Minibinder variants against a halobacterial MaoC domain dehydratase

The starting design is a helical minibinder of 92 residues that sets its third and fourth helices against a surface, mostly loops, of a MaoC domain-containing protein dehydratase from Halobacteria. All structures and binding outcomes here are predictions, with no experimental measurements behind them.

Target sequence: MVGKFYEDFSVGDTQEFGNYTVEKEEIIAYGKKYDPQPFHTNEDAAEESAFGGLIASGLLTAGIGQRMLVENFIHGSRARGSLGIDNLRWRHPVRPGDTLSMKTEIVEKEIWNDDYGIVSVSIEIRNQEGEIAASLIGLIRYERREERE

Starting design: SSLSVAELSALIQRLVEEFVAEVREVYADAGADNVPEEELAELLQADDQDILALAWQIAELAFEYADKEQKKRLREMIQELIEALRQKRRAQ

Computed backbone of the complex, before any changes:
């Protein structure tokens, strides 16, 4: 992704990256701060739930996904901000010890103005078994190349 | 032996129908009249990618009324769905 401008993306391009192991302590800490539901914060309550044990907040899963995206997709590129996220969905529980990775696919490109274009990136945050924990579409603004003679 | 994509799709549909039936039995056994009909209908029509999120949501609702054995059965049925969906994904 280093040095990529808007024109350097093709619809259908895919990448896979990331290797983030989710730990119990961060699940509980995140839940207590931002999503204090019993099954995110209290192991006994989580065991009694249909989940049968502690699970990460979907928002924590999305935050871990953002970290992986920054490290492997955004850093060093010509990305100039995000316009937001579409279709954020929780699809499979994330549990202590799960290892998360990311699959991206370019699904749309749109010229925004003379200086920028929008690249729409389909994002799947996957566990070690290949199950999709969460999915979303990221809307990323990229610099356009200047026309050359 | 491994199942085809078509056989796995049929299995998944049967597992969803069995799960819905178990949820209805949980509510009926408890004498509860607030069956989550909209959620059950949504699950019966769900694409593969939405099945598990709906099944977990519905199981949480049913856990209010389920006894110990029914809770165990609901969790087992979700595990069967997880495995079947995993097999279908790998077969594609």
């Amino acid at each position: 992704m280093v040095g990529k401008f808007y024109e350097d993306f093709s619809v259908g391009d895919t990448q896979e990256f990331g290797n983030y192991t989710v730990e119990k302590e961060e699940i509980i800490a995140y839940g207590k701060k931002y999503d204090p539901q019993p099954f995110h914060t209290n192991e006994d309550a989580a065991e009694e739930s249909a989940f049968g044990g502690l699970i990460a907040s979907g928002l924590l899963t999305a935050g871990i996904g953002q970290r992986m995206l920054v490290e492997n997709f955004i850093h060093g590129s010509r990305a100039r901000g995000s316009l937001g996220i579409d279709n954020l969905r929780w699809r499979h529980p994330v549990r202590p010890g799960d290892t998360l990775s990311m699959k991206t696919e370019i699904v749309e490109k749109e010229i925004w103005n003379d200086d920028y274009g929008i690249v729409s990136v389909s994002i799947e945050i996957r566990n070690q078994e290949g199950e999709i924990a969460a999915s979303l579409i990221g809307l990323i603004r990229y610099e356009r190349r200047e026309e050359r003679e | 032996s491994s199942l085809s994509v078509a056989e796995l799709s049929a299995l998944i549909q049967r597992l969803v129908e069995e799960f819905v039936a178990e949820v209805r039995e949980v509510y009926a056994d408890a004498g509860a009249d607030n069956v989550p009909e909209e959620e059950l209908a949504e699950l019966l029509q769900a694409d593969d990618q939405d099945i598990l999120a709906l099944a977990w949501q519905i199981a949480e609702l049913a856990f209010e009324y389920a006894d110990k054995e029914q809770k165990k059965r609901l969790r087992e049925m979700i595990q069967e769905l997880i495995e079947a969906l995993r097999q279908k994904r790998r077969a594609q």

On binder helix 3, Q49 and D50 engage target R91, while W56 lies against target A50, F51 and P93. Further along, E60 touches target A50 and F51, and F63 rests on target S49 and A50. On helix 4, R75 hydrogen-bonds to the backbone of target E47 and S49, and I82 meets target H92. Binder R86, R89 and R90 face an acidic loop made of target E129, G130 and E131.

Each round mutates the running best, which at first is the starting design. Residues belong to the binder unless marked as the target's.

1. The first round combines A59->L, R86->A and R89->K. A59 only grazes target A50. R86 lies against target E129 and forms a salt bridge with target E131, while R89 hydrogen-bonds to the backbone of target E129 and touches target G130. The combination is predicted to weaken binding greatly and is dropped. The variant cannot be placed reliably on the target. Losing the arginines at the acidic loop is a plausible cause, but crowding by the larger leucine could also contribute.

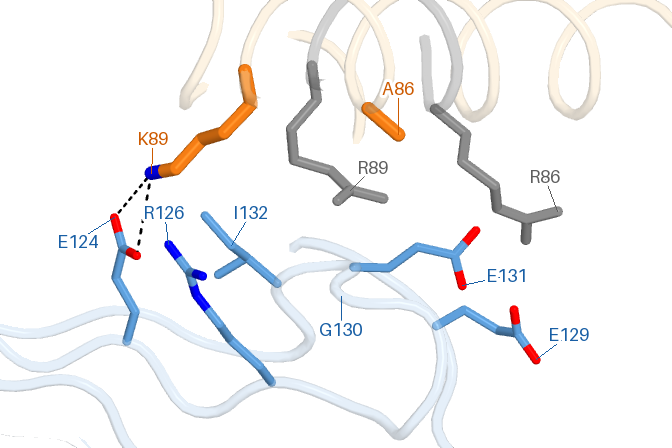
R89->K and R86->A near target E129, G130 and E131, with old side chains in gray, new ones in orange and target residues in blue. Dashes in these pictures mark polar contacts in a single prediction; some don't hold up in repeat predictions, and the text doesn't count them.

2. W56->D puts a short acid in place of the helix 3 ring that covers target A50, F51 and P93. The calculation strongly disfavors it, and the starting design remains the running best. No dependable bound arrangement emerges. Aspartate probably covers too little of this nonpolar patch, and its charge is costly to remove from water.

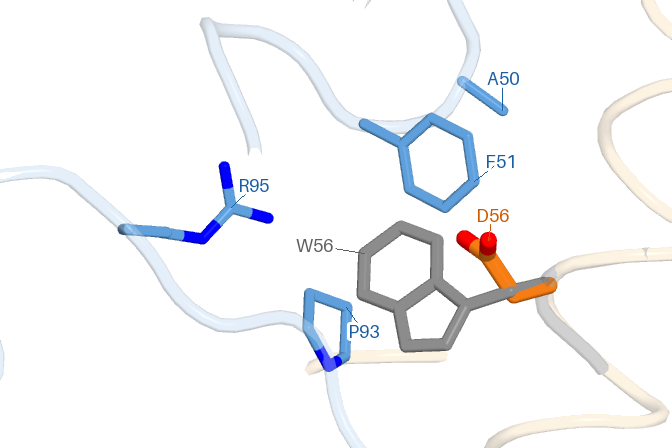
W56->D, with the variant laid onto the earlier design's pose, beside target A50, F51, P93 and R95.

3. W56->Y offers the same patch, target A50, F51 and P93, a smaller aromatic side chain with a hydroxyl. This mutation is predicted to strengthen binding, and the variant becomes the running best. Tyrosine keeps the tryptophan's contacts. Elsewhere, L52 now meets target H92, and R75 adds a hydrogen bond to the backbone of target E48. The smaller ring may let the neighboring parts of the binder settle more closely while still covering the patch.

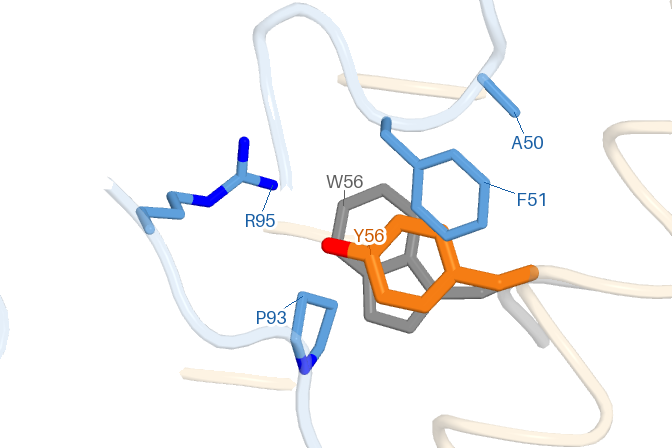
W56->Y with target A50, F51, P93 and R95.

4. F63->I replaces the helix 3 ring resting on target S49 and A50 with a branched aliphatic group. The variant underperforms in silico, so F63 stays. Isoleucine reaches only target A50, and E60 no longer rests against target F51. Hydrophobicity alone seems insufficient here, perhaps because a flat ring spans more of the target loop.

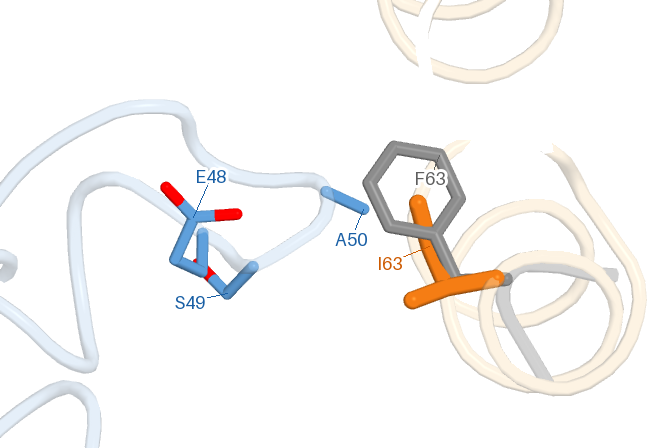
F63->I beside target E48, S49 and A50.

5. F63->N puts a small polar amide where phenylalanine contacts target S49 and A50. By the score, it is inferior to the running best and is set aside. Asparagine only skims target E48, S49 and A50, and E60 loses its contact with target F51. R75 gains contact with target A50 but gives up its hydrogen bonds to the backbone of target E47 and E48. The ring at position 63 probably helps position its neighbors as well as making its own contacts.

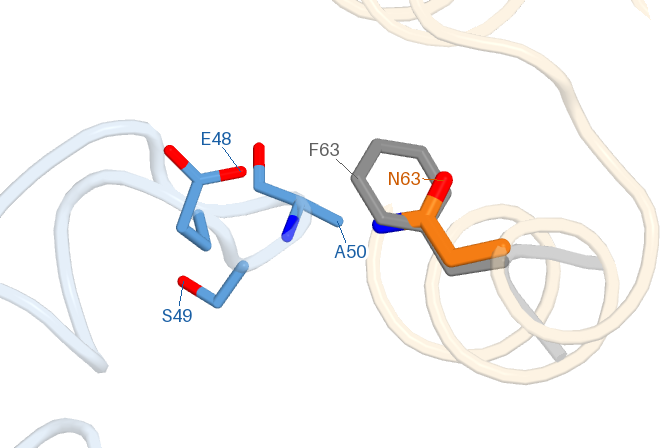
F63->N beside target E48, S49 and A50.

6. S2->G, V16->I and R75->Q come together. Neither S2, in a loop, nor V16, in helix 1, has a lasting contact with the target, whereas R75 hydrogen-bonds to the backbone of target E47, E48 and S49. Predicted binding is essentially unchanged, and the mutations are not kept. Q75 retains only the bond to target S49, and the other new residues stay clear of the interface. A neutral hydrogen-bond donor appears adequate at position 75, although the accompanying mutations could mask a cost.

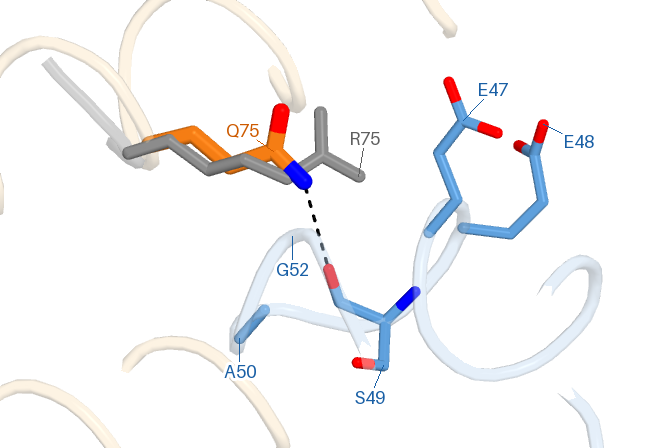
R75->Q with target E47, E48, S49, A50 and G52.

7. R75->K, made alone, keeps the positive charge but removes the guanidinium group that bonds to the backbone of target E47, E48 and S49. The calculation rates it about level with the running best, which keeps R75. Lysine bonds only to the backbone of target E47. Together with round 6, this suggests that arginine's full network is dispensable when another long donor takes its place.

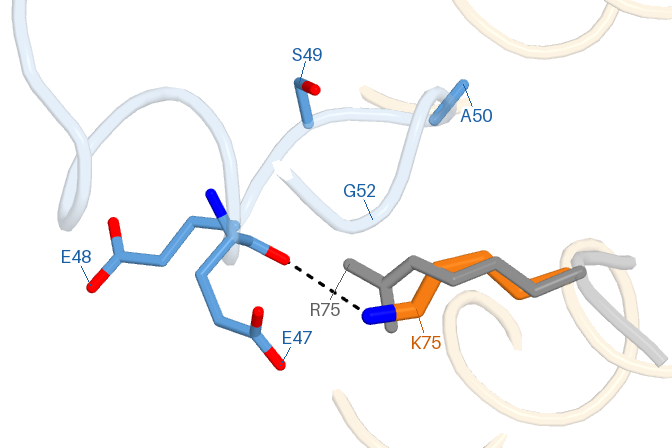
R75->K with target E47, E48, S49, A50 and G52.

8. This round makes D33->S, E60->Q and I82->R. D33 sits in a loop without a steady target partner. E60 hydrogen-bonds to the backbone of target A50 and lies against target A50 and F51, and I82 touches target H92. The set is computed to be roughly neutral and is not carried forward. Q60 reproduces the glutamate's contacts, while R82 hydrogen-bonds to target H92 and forms a salt bridge with target E131. However, L52 leaves target H92 and R90 loses its salt bridge with target E129, so gains and losses may cancel.

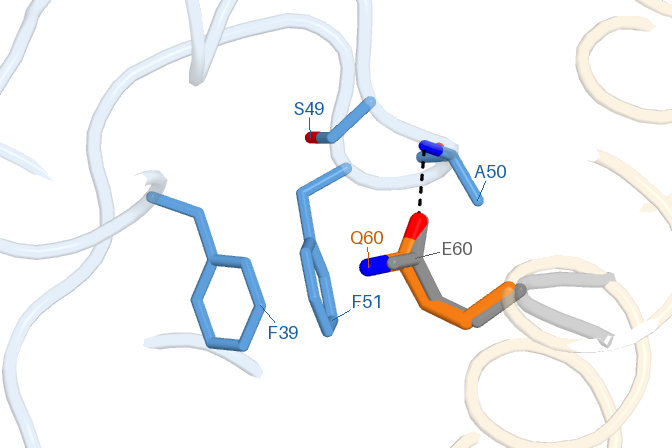
E60->Q near target F39, S49, A50 and F51.

9. A53->Y on helix 3 joins R86->Y and R89->K on helix 4. A53 lightly brushes target W90 and R91. R86 contacts target E129 and pairs with target E131, while R89 bonds to the backbone of target E129 and G130 and lies against target G130 and E131. The variant is far inferior by the score and is discarded. Y53 makes fuller contact with target W90 and R91, and E60 reaches target S49, but Y86 finds no steady partner and K89 keeps only a backbone bond to target G130. I82 also loses target H92, and R90 its salt bridge with target E129. As in round 1, loosening helix 4 from the acidic loop is a likely cause, though no single mutation can be blamed.

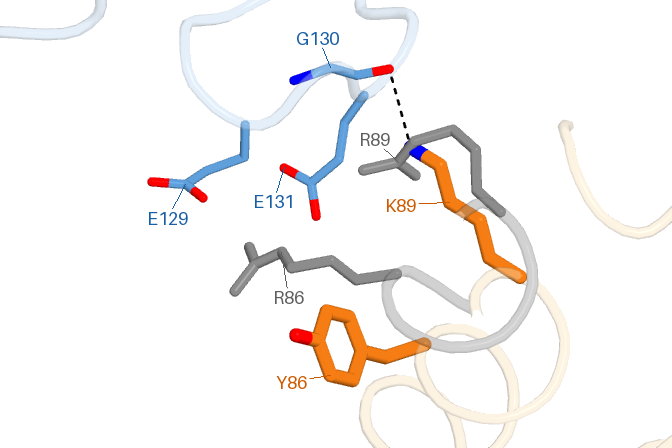
R89->K and R86->Y beside target E129, G130 and E131.

10. Y56->R brings a long, positively charged side chain to the place where tyrosine covers target A50, F51 and P93. It is computed to be highly unfavorable, and Y56 is retained. The modelled placement is too uncertain for contacts to be read. With round 2, this suggests that the nonpolar patch takes poorly to a charge of either sign in place of a ring.

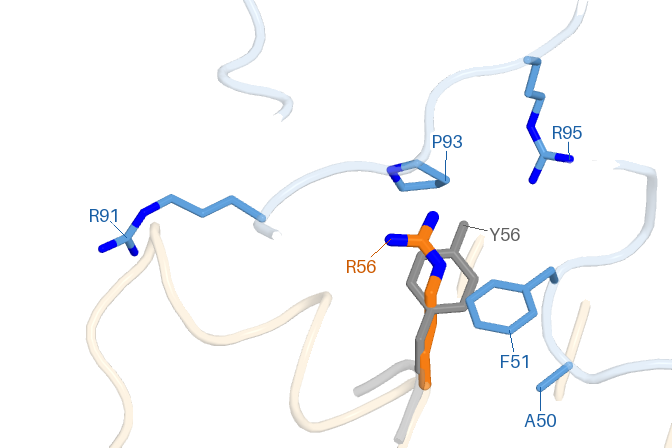
Y56->R with target A50, F51, R91, P93 and R95.

11. D50->S removes the helix 3 carboxylate that forms a salt bridge with target R91. In silico, the variant performs much like the running best, so D50 stays. Serine hydrogen-bonds to target R91 instead, and Y56 gains a hydrogen bond to target R95. These bonds may make up for the salt bridge, or the charge pair may contribute little in the first place.

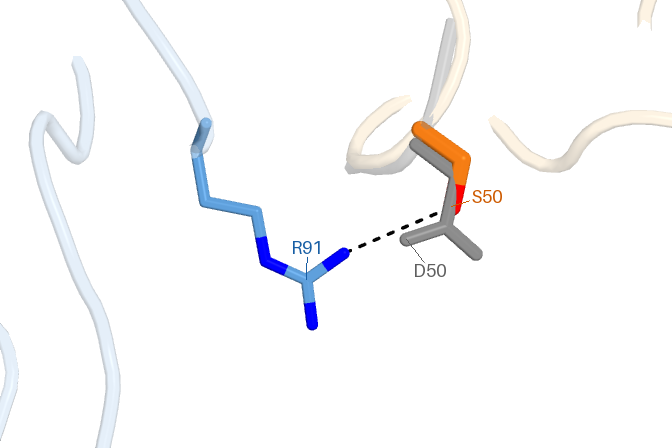
D50->S next to target R91.

12. L52->T, E60->Q and E69->A are made together. L52 touches target H92, and E60 contacts target A50 and F51, with a hydrogen bond to the former's backbone. E69, on helix 4, has no lasting target contact. The calculation strongly favors this set, and all three mutations pass into the running best. T52 still meets target H92, Q60 keeps only target F51, and A69 stays off the interface. A53 now rests on target R91, and Y56 hydrogen-bonds to target R95. Removing two negative charges may ease the approach to an acidic target, and the smaller threonine may let helix 3 sit closer. The credit cannot be assigned, and both E60->Q (round 8) and the bond to target R95 (round 11) also occur in variants with no net gain.

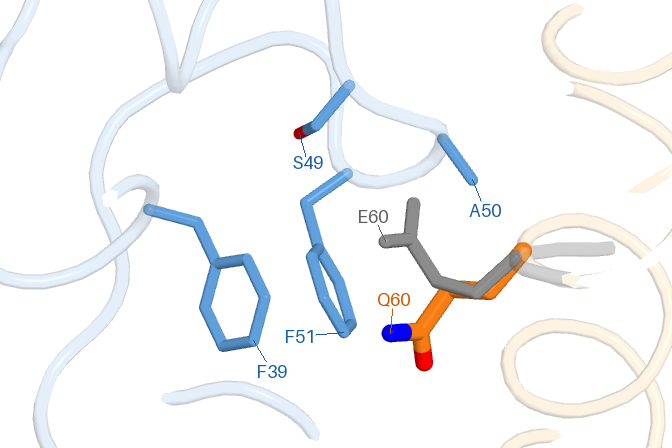
E60->Q with target F39, S49, A50 and F51.

13. Y56->E substitutes an acid for the tyrosine that covers target A50, F51 and P93 and now bonds to target R95. The mutation is predicted to weaken binding sharply and is not adopted. Glutamate still touches target F51 and P93 but loses target A50 and R95, and T52 parts from target H92. The nearby target arginine apparently cannot compensate for losing the ring and putting a charge on a nonpolar surface.

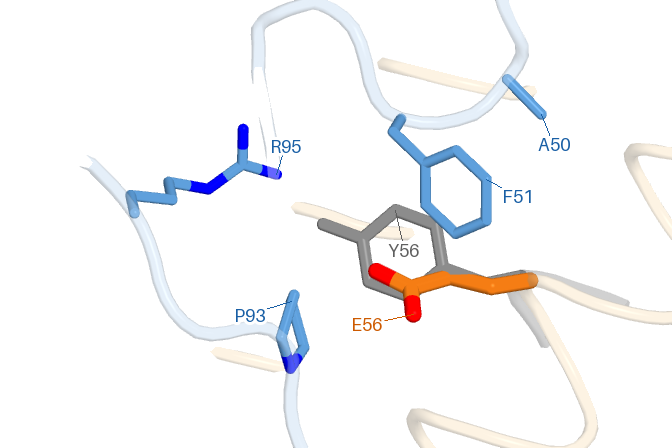
Y56->E with target A50, F51, P93 and R95.

14. R75->E reverses the charge of the side chain that bonds to the backbone of target E47, E48 and S49. The change is computed to be unfavorable, leaving the running best as it is. E75 makes only glancing contact with target S49, A50 and G52. Unlike arginine, lysine and glutamine, a glutamate side chain cannot donate hydrogen bonds to backbone carbonyls, which probably explains the difference. Repulsion from target E47 and E48 may add to the cost.

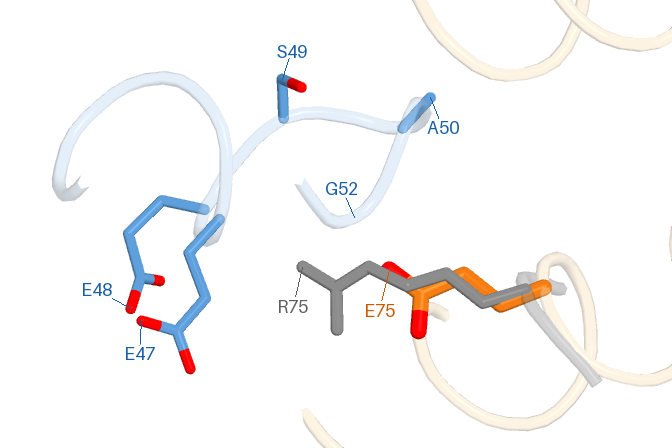
R75->E with target E47, E48, S49, A50 and G52.

15. T52->L, Q60->I and F63->W all lie on helix 3. T52 touches target H92, Q60 touches target F51, and F63 rests on target S49 and A50. This variant underperforms the running best in silico and is dropped. Each new residue keeps those contacts, and W63 adds a hydrogen bond to the backbone of target E48, but Y56 loses its bond to target R95. The bulkier side chains may shift the helix, although their separate effects are unresolved.

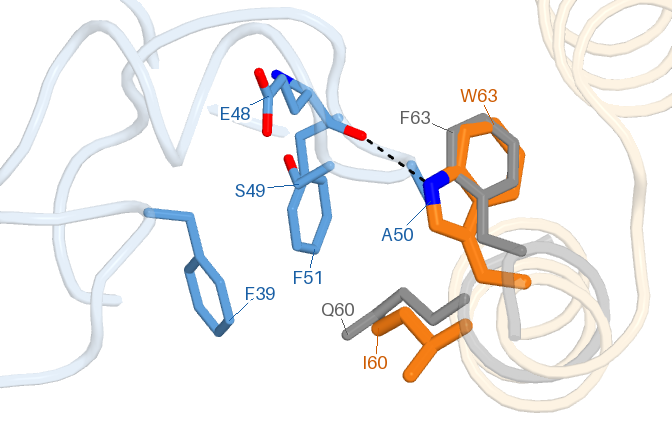
F63->W and Q60->I near target F39, E48, S49, A50 and F51.

16. F63->H exchanges the phenyl ring on target S49 and A50 for a smaller, polar ring. The calculation disfavors it, and F63 is kept. Histidine preserves these contacts and adds a hydrogen bond to the backbone of target A50. R75, however, now lies against target A50 and loses its bonds to the backbone of target E47, E48 and S49. As in round 5, a polar residue at position 63 seems to unsettle the neighboring contacts.

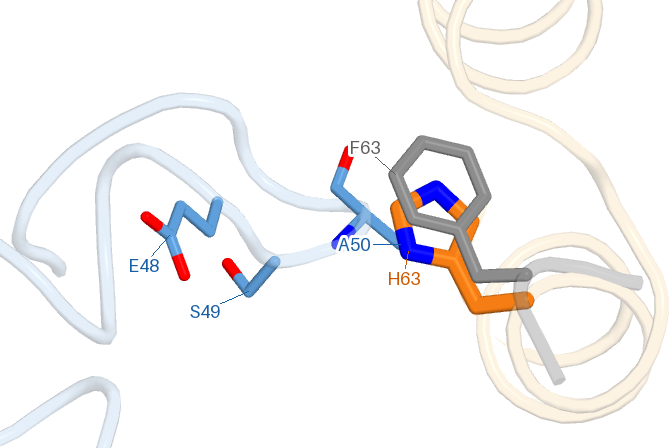
F63->H beside target E48, S49 and A50.

The best design overall comes from round 12. It carries L52->T, W56->Y, E60->Q and E69->A, is predicted to bind far better than the starting design, and has a confidently modelled interface.

Final design: SSLSVAELSALIQRLVEEFVAEVREVYADAGADNVPEEELAELLQADDQDITALAYQIAQLAFEYADKAQKKRLREMIQELIEALRQKRRAQ

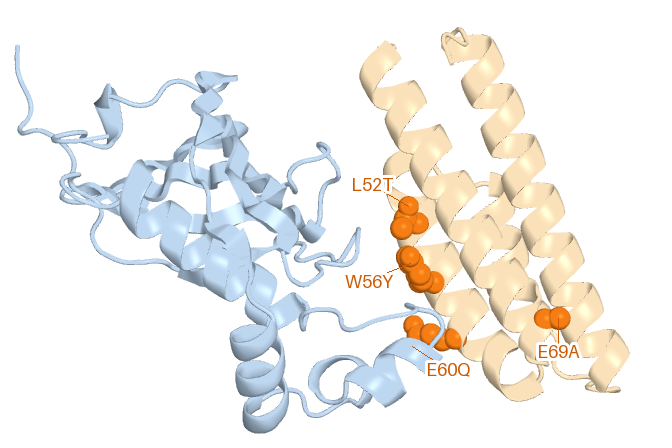
The whole final complex, with the target in pale blue, the binder in pale orange and the side chains that differ from the start as orange spheres.

Against this target, the predictions favor aromatic side chains at binder positions 56 and 63. At 56, over target A50, F51 and P93, tyrosine is preferred to tryptophan, while aspartate, glutamate and arginine are all strongly disfavored. At 63, over target S49 and A50, phenylalanine is preferred to isoleucine, asparagine and histidine. Tryptophan there appears only within a disfavored combination.

On helix 4, the predictions favor keeping R86 and R89 against the acidic loop from target E129 to E131, although the evidence comes from combined mutations. Position 75 suits a long hydrogen-bond donor facing the backbone of target E47 to S49. Arginine, lysine and apparently glutamine all serve, while glutamate is best avoided. Back on helix 3, position 50 accepts either aspartate or serine opposite target R91.

T52, Q60 and A69 are favored as a set, which makes the binder less acidic and less bulky beside target H92. Extra hydrogen bonds or salt bridges bring no predicted gain in the variants that lose established contacts elsewhere, so the calculation favors changes that leave both helices seated on the target.